# Designing a nanobody against a winged helix-turn-helix protein

The target is a winged helix-turn-helix domain-containing protein from Streptomyces umbrinus.

Target sequence: MGQGRAAVLQALEDGGTTSEAARRAGVTSATVSEHVRILREAGLTASVRDRNTMLHVPTPLGLSLLTANRSGEVRRRGTESEEAVVC

Starting nanobody, numbered sequentially along the chain: QVQLQESGGGLVQAGESLRLSCAASGGTSRIKVMGWFRQAPGKEREFVASINVGSGETYAMDFVKGRFTISRDNSKNTLYLQMNSLKPEDTAVYYCAAVTFSAWVESDDLYHYWGQGTQVTVSS

Here is the predicted structure of the unmutated complex.
Amino acid sequence: MGQGRAAVLQALEDGGTTSEAARRAGVTSATVSEHVRILREAGLTASVRDRNTMLHVPTPLGLSLLTANRSGEVRRRGTESEEAVVC
Amino acid sequence: QVQLQESGGGLVQAGESLRLSCAASGGTSRIKVMGWFRQAPGKEREFVASINVGSGETYAMDFVKGRFTISRDNSKNTLYLQMNSLKPEDTAVYYCAAVTFSAWVESDDLYHYWGQGTQVTVSS
């Protein structure tokens, strides 16, 4: 997963709007919208309407990916091969 | 590791009441919404009701409004479903489920954690 796309997924760990994710990830809302589209197509996020707001949330697969990356995996920066979800 | 365990299912007569419980344990601080689903024989699993853990606000499907009440005991990390005026069509396996985000979600494929289910059978 690309670094910008990973940052957006991480910014959405607890859910958020496009503008909230942009602020958290330090990118534009347009950039978030593009990454969210790709993440949704990959099954890592879903977009749900909450009242008058569109909220982006992690799917179970997306949360599992975030949790795996947080578990102190030293290999994510190493030379080792690792199985990654293709987006 | 969040674990959810349901209890309180059983066989009851139409018109009677039953209270289901769901005990949550293991890293529950990230849970934002807990809810109940049910699956009747030969049918898809369907959303029943949910509660926001922080605010206590609830959301329920129209087919159970007025009959079922969802609640939670914060001190015990336990979710309840009070089911009154039970009908034979309420017969199902009832599942407890949870998510880590604060939104009303009816789709079961977005819920992160699940219990094993408890059987409720309502005879006429």
């Amino acid at each position: 997963m690309g670094q910008g796309r990973a940052a957006v997924l991480q910014a959405l760990e607890d859910g958020g709007t496009t503008s909230e994710a942009a602020r958290r990830a330090g990118v534009t809302s347009a950039t978030v919208s593009e990454h969210v589209r790709i993440l949704r197509e990959a099954g890592l996020t879903a977009s749900v309407r909450d009242r008058n707001t569109m909220l982006h949330v992690p799917t179970p697969l997306g949360l599992s990916l975030l949790t795996a990356n947080r578990s102190g995996e030293v290999r994510r920066r190493g030379t080792e091969s690792e199985e990654a979800v293709v987006c | 590791q969040v674990q959810l365990q349901e209890s309180g299912g059983g066989l009851v007569q139409a018109g009677e009441s039953l209270r289901l419980s769901c005990a949550a344990s293991g890293g529950t601080s990230r849970i934002k919404v807990m809810g109940w689903f049910r699956q009747a024989p030969g049918k898809e699993r369907e959303f029943v009701a949910s509660i926001n853990v922080g605010s206590g606000e609830t959301y329920a499907m129209d087919f159970v409004k007025g009959r079922f009440t969802i609640s939670r005991d914060n001190s015990k990390n336990t979710l309840y479903l009070q089911m009154n005026s039970l009908k034979p069509e309420d017969t199902a396996v009832y599942y407890c489920a949870a998510v880590t985000f604060s939104a009303w979600v009816e789709s079961d494929d977005l819920y992160h954690y699940w219990g094993q289910g408890t059987q409720v059978t309502v005879s006429s």

All structures and binding outcomes here are computed predictions, with no laboratory measurement behind them.

## CDR2 and CDR3 at the target's strands and loops

Step 1 combines E57R, S102R and H112Y, and the result outperforms the starting design in silico. In CDR3, Tyr112 does what the histidine did, hydrogen-bonding to the backbone of the target's Pro58 and resting against Pro60 and Leu63. Its larger ring may cover that nonpolar patch more fully. Arg102 only grazes the target's Asp50 and Leu55, while Arg57 in CDR2 brings a like charge near the target's Arg51.

Elsewhere, the binder's Ala103 gains contact with the target's Val48, and Arg30 stops packing against the target's Glu13. No single change can take the credit. All three carry forward into the new parent, the best design so far and the basis for the next change.

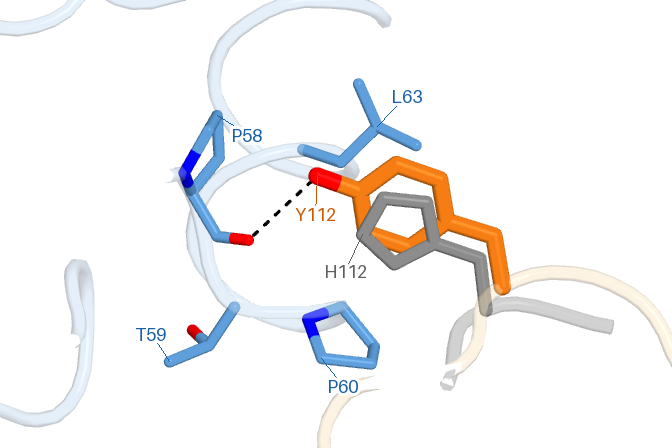
H112Y beside the target's Pro58, Thr59, Pro60 and Leu63, with the old side chain gray, the new one orange and target residues blue. These views use one predicted model apiece and draw its polar contacts as dashes; the text goes by what most predictions agree on, which may be fewer bonds.

Step 2 tries F101L in CDR3 and gives a far poorer predicted binder. The parent's Phe101 lies against Val57, on a target strand, but with leucine the complex cannot be placed reliably. Leucine is also hydrophobic, so the site probably needs the size or flat face of the ring.

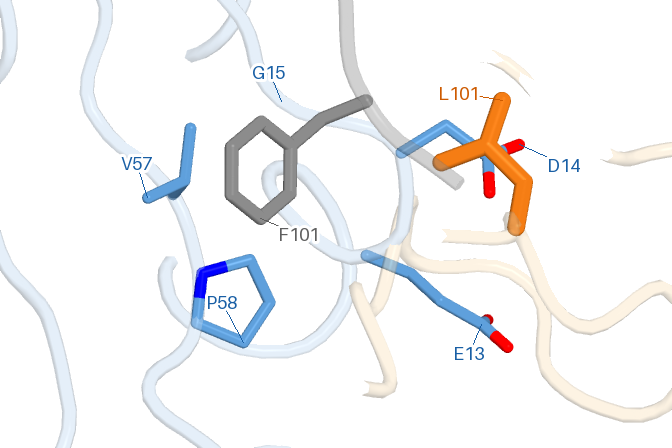
F101L overlaid on the parent's pose, near the target's Glu13, Asp14, Gly15, Val57 and Pro58.

In step 3, F101T underperforms the parent by a wide margin in silico. Again no dependable binding mode emerges. Threonine is short and partly polar, and presumably covers the target's Val57 much less well than phenylalanine does.

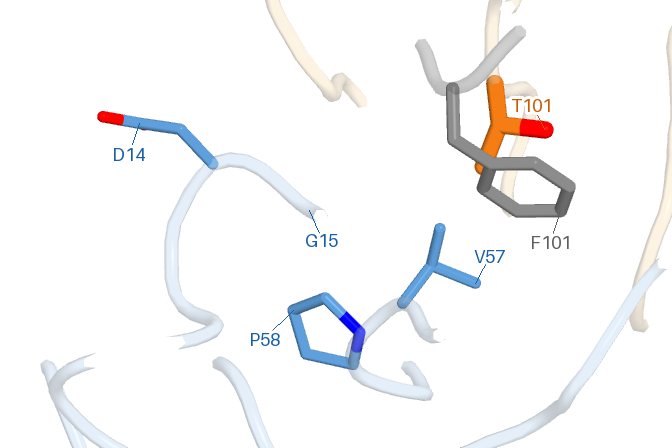
F101T with the target's Asp14, Gly15, Val57 and Pro58.

R57K, in step 4, makes a poorer predicted binder. Lysine keeps the positive charge and, like arginine, sits near the target's Arg51, so the contacts do not explain the difference. Arginine stays, a reminder that residues of equal charge need not be interchangeable.

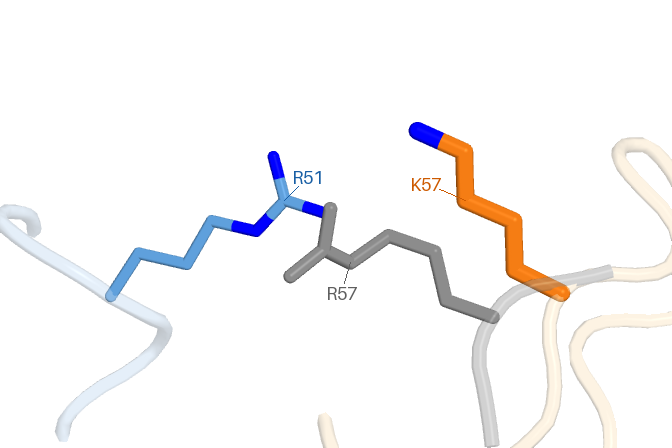
R57K next to the target's Arg51.

## Along CDR3, with changes in the neighboring loops

Step 5 brings together F101L, D109M and L110F, and the variant heavily underperforms in silico. In the parent, Asp109 brushes the target's Pro60, Leu110 nestles against Ala46 and Thr59, and Phe101 covers Val57. The variant's pose is uncertain. Since F101L alone was enough for such a drop, we learn little about the other two changes.

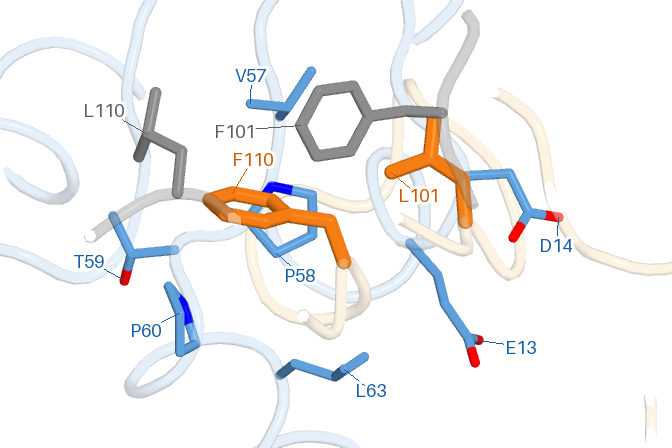
L110F and F101L overlaid on the parent's pose, with target residues including Val57, Thr59, Pro60 and Leu63.

With A103Q, step 6 yields a much poorer predicted binder. The binder's Ala103 sets its methyl group against the target's Val48, whereas the glutamine variant has no trustworthy placement. A long, polar side chain may be hard to fit at this close, nonpolar contact.

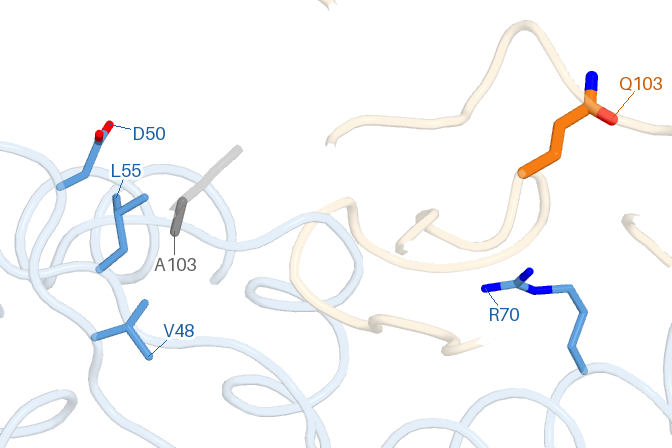
A103Q overlaid on the parent's pose, near the target's Val48, Asp50, Leu55 and Arg70.

Step 7 introduces Y111P, which underperforms severely in silico. The binder's Tyr111 has only a glancing contact with the target's Pro60, yet the proline variant leaves the pose unresolved. Proline restricts the backbone and lacks an amide hydrogen, so it may distort the stretch that presents Leu110 and Tyr112.

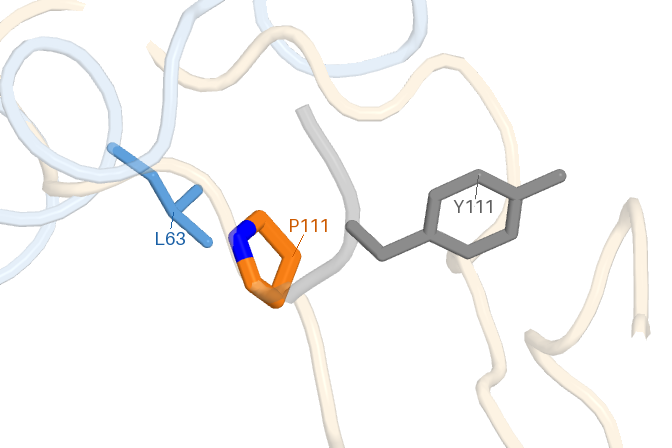
Y111P overlaid on the parent's pose, with the target's Leu63.

For step 8, R30Q in CDR1 and Y59F in CDR2 accompany L110I, producing a far poorer predicted binder with no reliable pose. Neither Arg30 nor Tyr59 holds a steady target contact in this parent, while Leu110 meets the target's Ala46 and Thr59. Isoleucine branches nearer the backbone and might fit there less well, but the three effects cannot be separated.

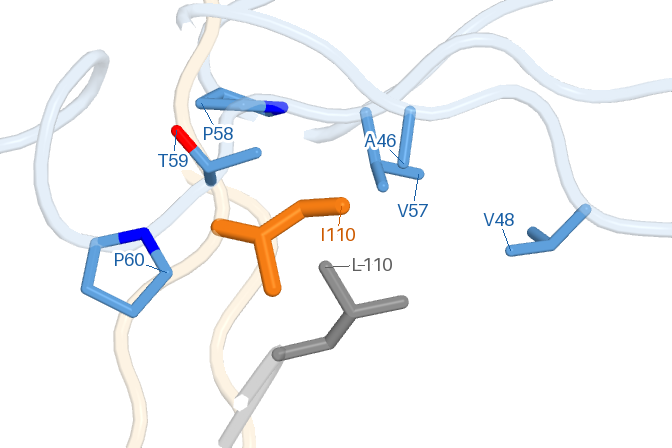
L110I overlaid on the parent's pose, with target residues including Ala46, Val48, Thr59 and Pro60.

Y112V is the change in step 9, and in silico it greatly underperforms the parent. Tyr112 supplies both a hydrogen bond to the backbone of the target's Pro58 and packing against Pro60 and Leu63. With valine, the model finds no convincing arrangement. Histidine and tyrosine both make these contacts, which suggests a need for a ring with reach and a polar group.

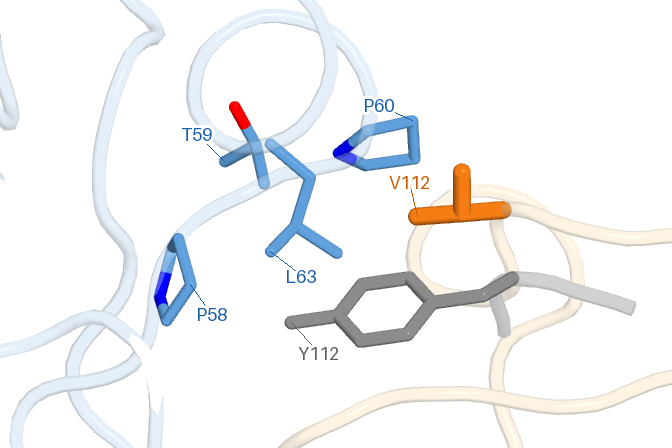
Y112V beside the target's Pro58, Thr59, Pro60 and Leu63.

Step 10, R102Y, also gives a much poorer predicted binder. Arg102 touches the target's Asp50 and Leu55 only lightly, but the tyrosine variant cannot be positioned with confidence. Losing a positive charge near an aspartate may contribute. The starting design had a defined pose with neutral serine here, so the rigid bulk of tyrosine may matter too.

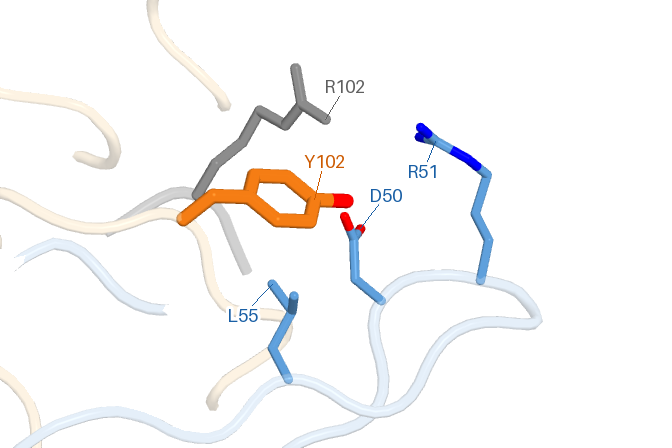
R102Y overlaid on the parent's pose, near the target's Asp50, Arg51 and Leu55.

In step 11, L110D sharply underperforms in silico. The leucine's packing against the target's Ala46 and Thr59 gives way to an uncertain pose. A carboxylate is costly to remove from water, and these two neighbors offer no positive charge in return, which is a likely explanation.

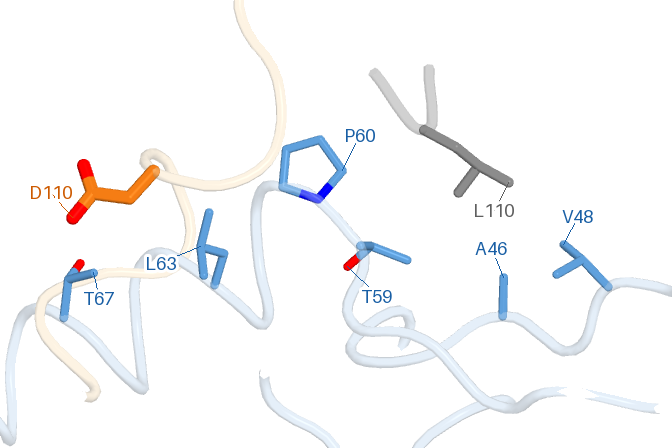
L110D overlaid on the parent's pose, with target residues including Ala46, Val48, Thr59 and Leu63.

## CDR2 and the first half of CDR3

Step 12 joins R57L, Y59W and F101Y, and the combination is a far poorer predicted binder, without a credible pose. It removes the like charge near the target's Arg51, enlarges a binder residue with no steady contact, and adds a hydroxyl to the ring that meets the target's Val57. Earlier steps make position 101 a suspect, but this one does not isolate it.

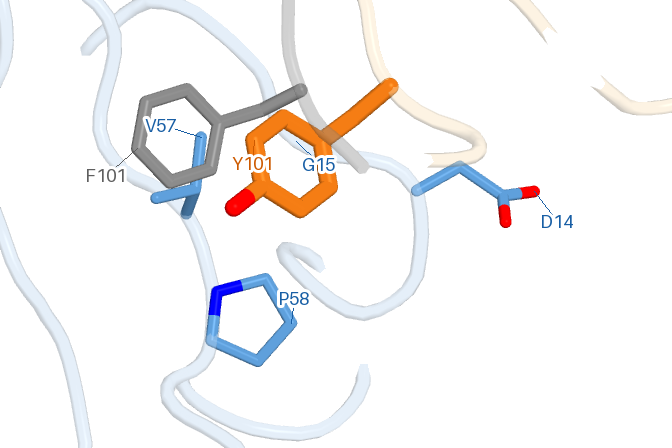
F101Y with the target's Asp14, Gly15, Val57 and Pro58.

Step 13 makes the single change Y59M, which outperforms the parent in silico. Neither tyrosine nor methionine at this CDR2 position keeps steady contact with the target. Instead, the binder's Arg102 gains a salt bridge to Glu20, on a target helix. The effect appears indirect, perhaps because flexible methionine lets the loops settle differently. Met59 joins the parent.

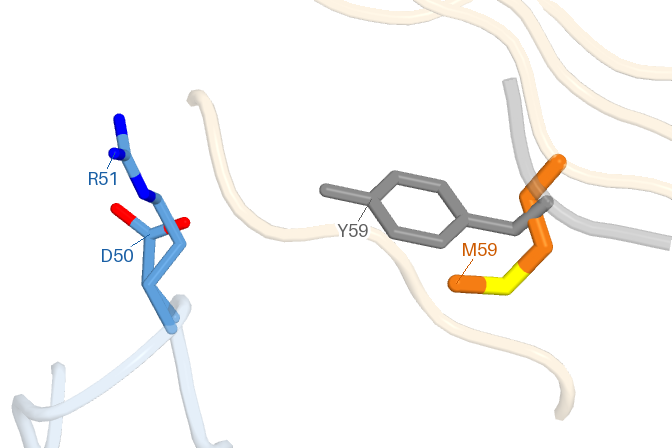
Y59M with the target's Asp50 and Arg51.

T100S follows in step 14 and gives a poorer predicted binder. Both threonine and serine just skim the target's Glu13 and Asp14, but the salt bridge from the binder's Arg102 to the target's Glu20 disappears. Threonine's extra methyl group may steady CDR3 and so help aim that arginine.

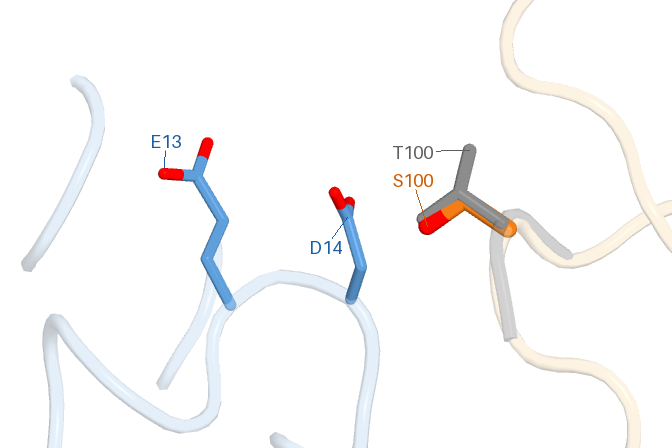
T100S near the target's Glu13 and Asp14.

Step 15 combines R30S, V105T and D109G, a set that underperforms badly in silico and leaves the binding mode undetermined. In the current parent, Arg30 forms salt bridges with the target's Glu13 and Asp14, while Val105 and Asp109 lightly touch the target's Val48 and Pro60, respectively. Losing the charge pairs is a plausible cause, although a more polar residue at 105 or a looser backbone at 109 could also contribute.

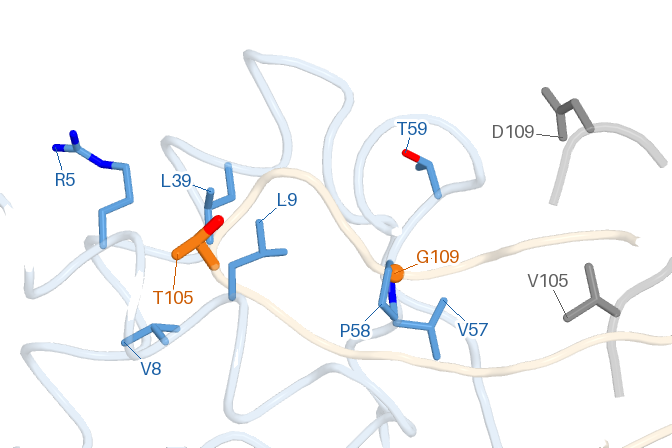
D109G and V105T overlaid on the parent's pose, with target residues including Val57, Pro58 and Thr59.

In step 16, W104L produces a far better predicted binder. The binder's Trp104 only grazes the target's Arg49, and leucine makes no lasting target contact, so the gains lie elsewhere. The binder's Arg57 now forms a salt bridge with the target's Asp50, and Val105 takes over from Ala103 against the target's Val48. Removing the bulky indole may let the loops seat more favorably. Leu104 is kept.

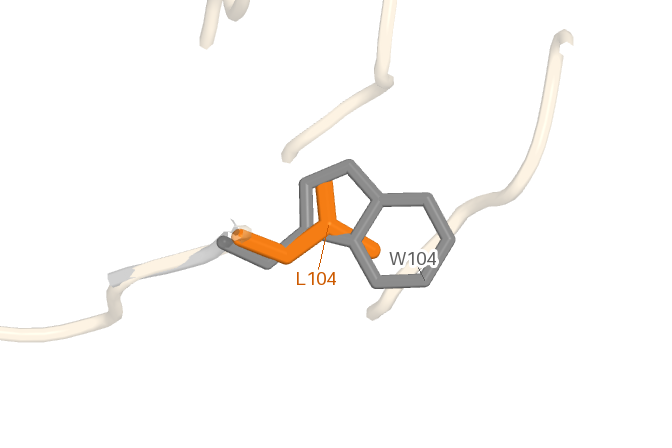
W104L, with no target residue close enough to be drawn.

## The whole interface

The design from step 16 is the best overall, carrying E57R, Y59M, S102R, W104L and H112Y. It far outperforms the starting nanobody in silico, and its interface is predicted with confidence.

Final sequence: QVQLQESGGGLVQAGESLRLSCAASGGTSRIKVMGWFRQAPGKEREFVASINVGSGRTMAMDFVKGRFTISRDNSKNTLYLQMNSLKPEDTAVYYCAAVTFRALVESDDLYYYWGQGTQVTVSS

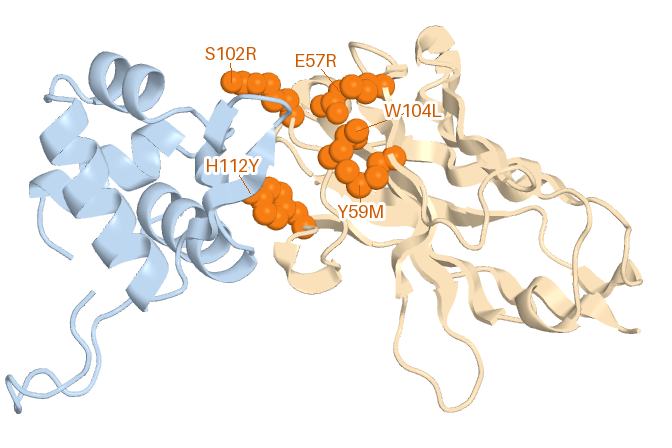
The final complex, with the target pale blue, the binder pale orange and side chains that differ from the start as orange spheres.

The predictions favor a binder whose CDR3 covers the target's nonpolar side chains. Phenylalanine at 101 meets the target's Val57, valine at 105 meets Val48, and leucine at 110 meets Ala46. Tyrosine at 112 lies against the target's Pro58, Pro60 and Leu63 while hydrogen-bonding to the Pro58 backbone.

Around this packing, the predictions favor arginines facing the target's acidic residues. The binder's Arg30 pairs with Glu13 and Asp14, and Arg102 pairs with Glu20 and Asp50 while resting on Leu55. The binder's Arg57 also reaches Asp50, and lies against the target's Arg51 despite their like charge. Binder positions with little or no contact matter as well: the models prefer methionine at 59, threonine at 100 and leucine at 104, probably through their effects on loop shape.

The predictions argue against smaller, nonaromatic residues at binder positions 101 and 112, and against aspartate at 110. They also disfavor lysine at 57, tyrosine at 102, glutamine at 103 and proline at 111.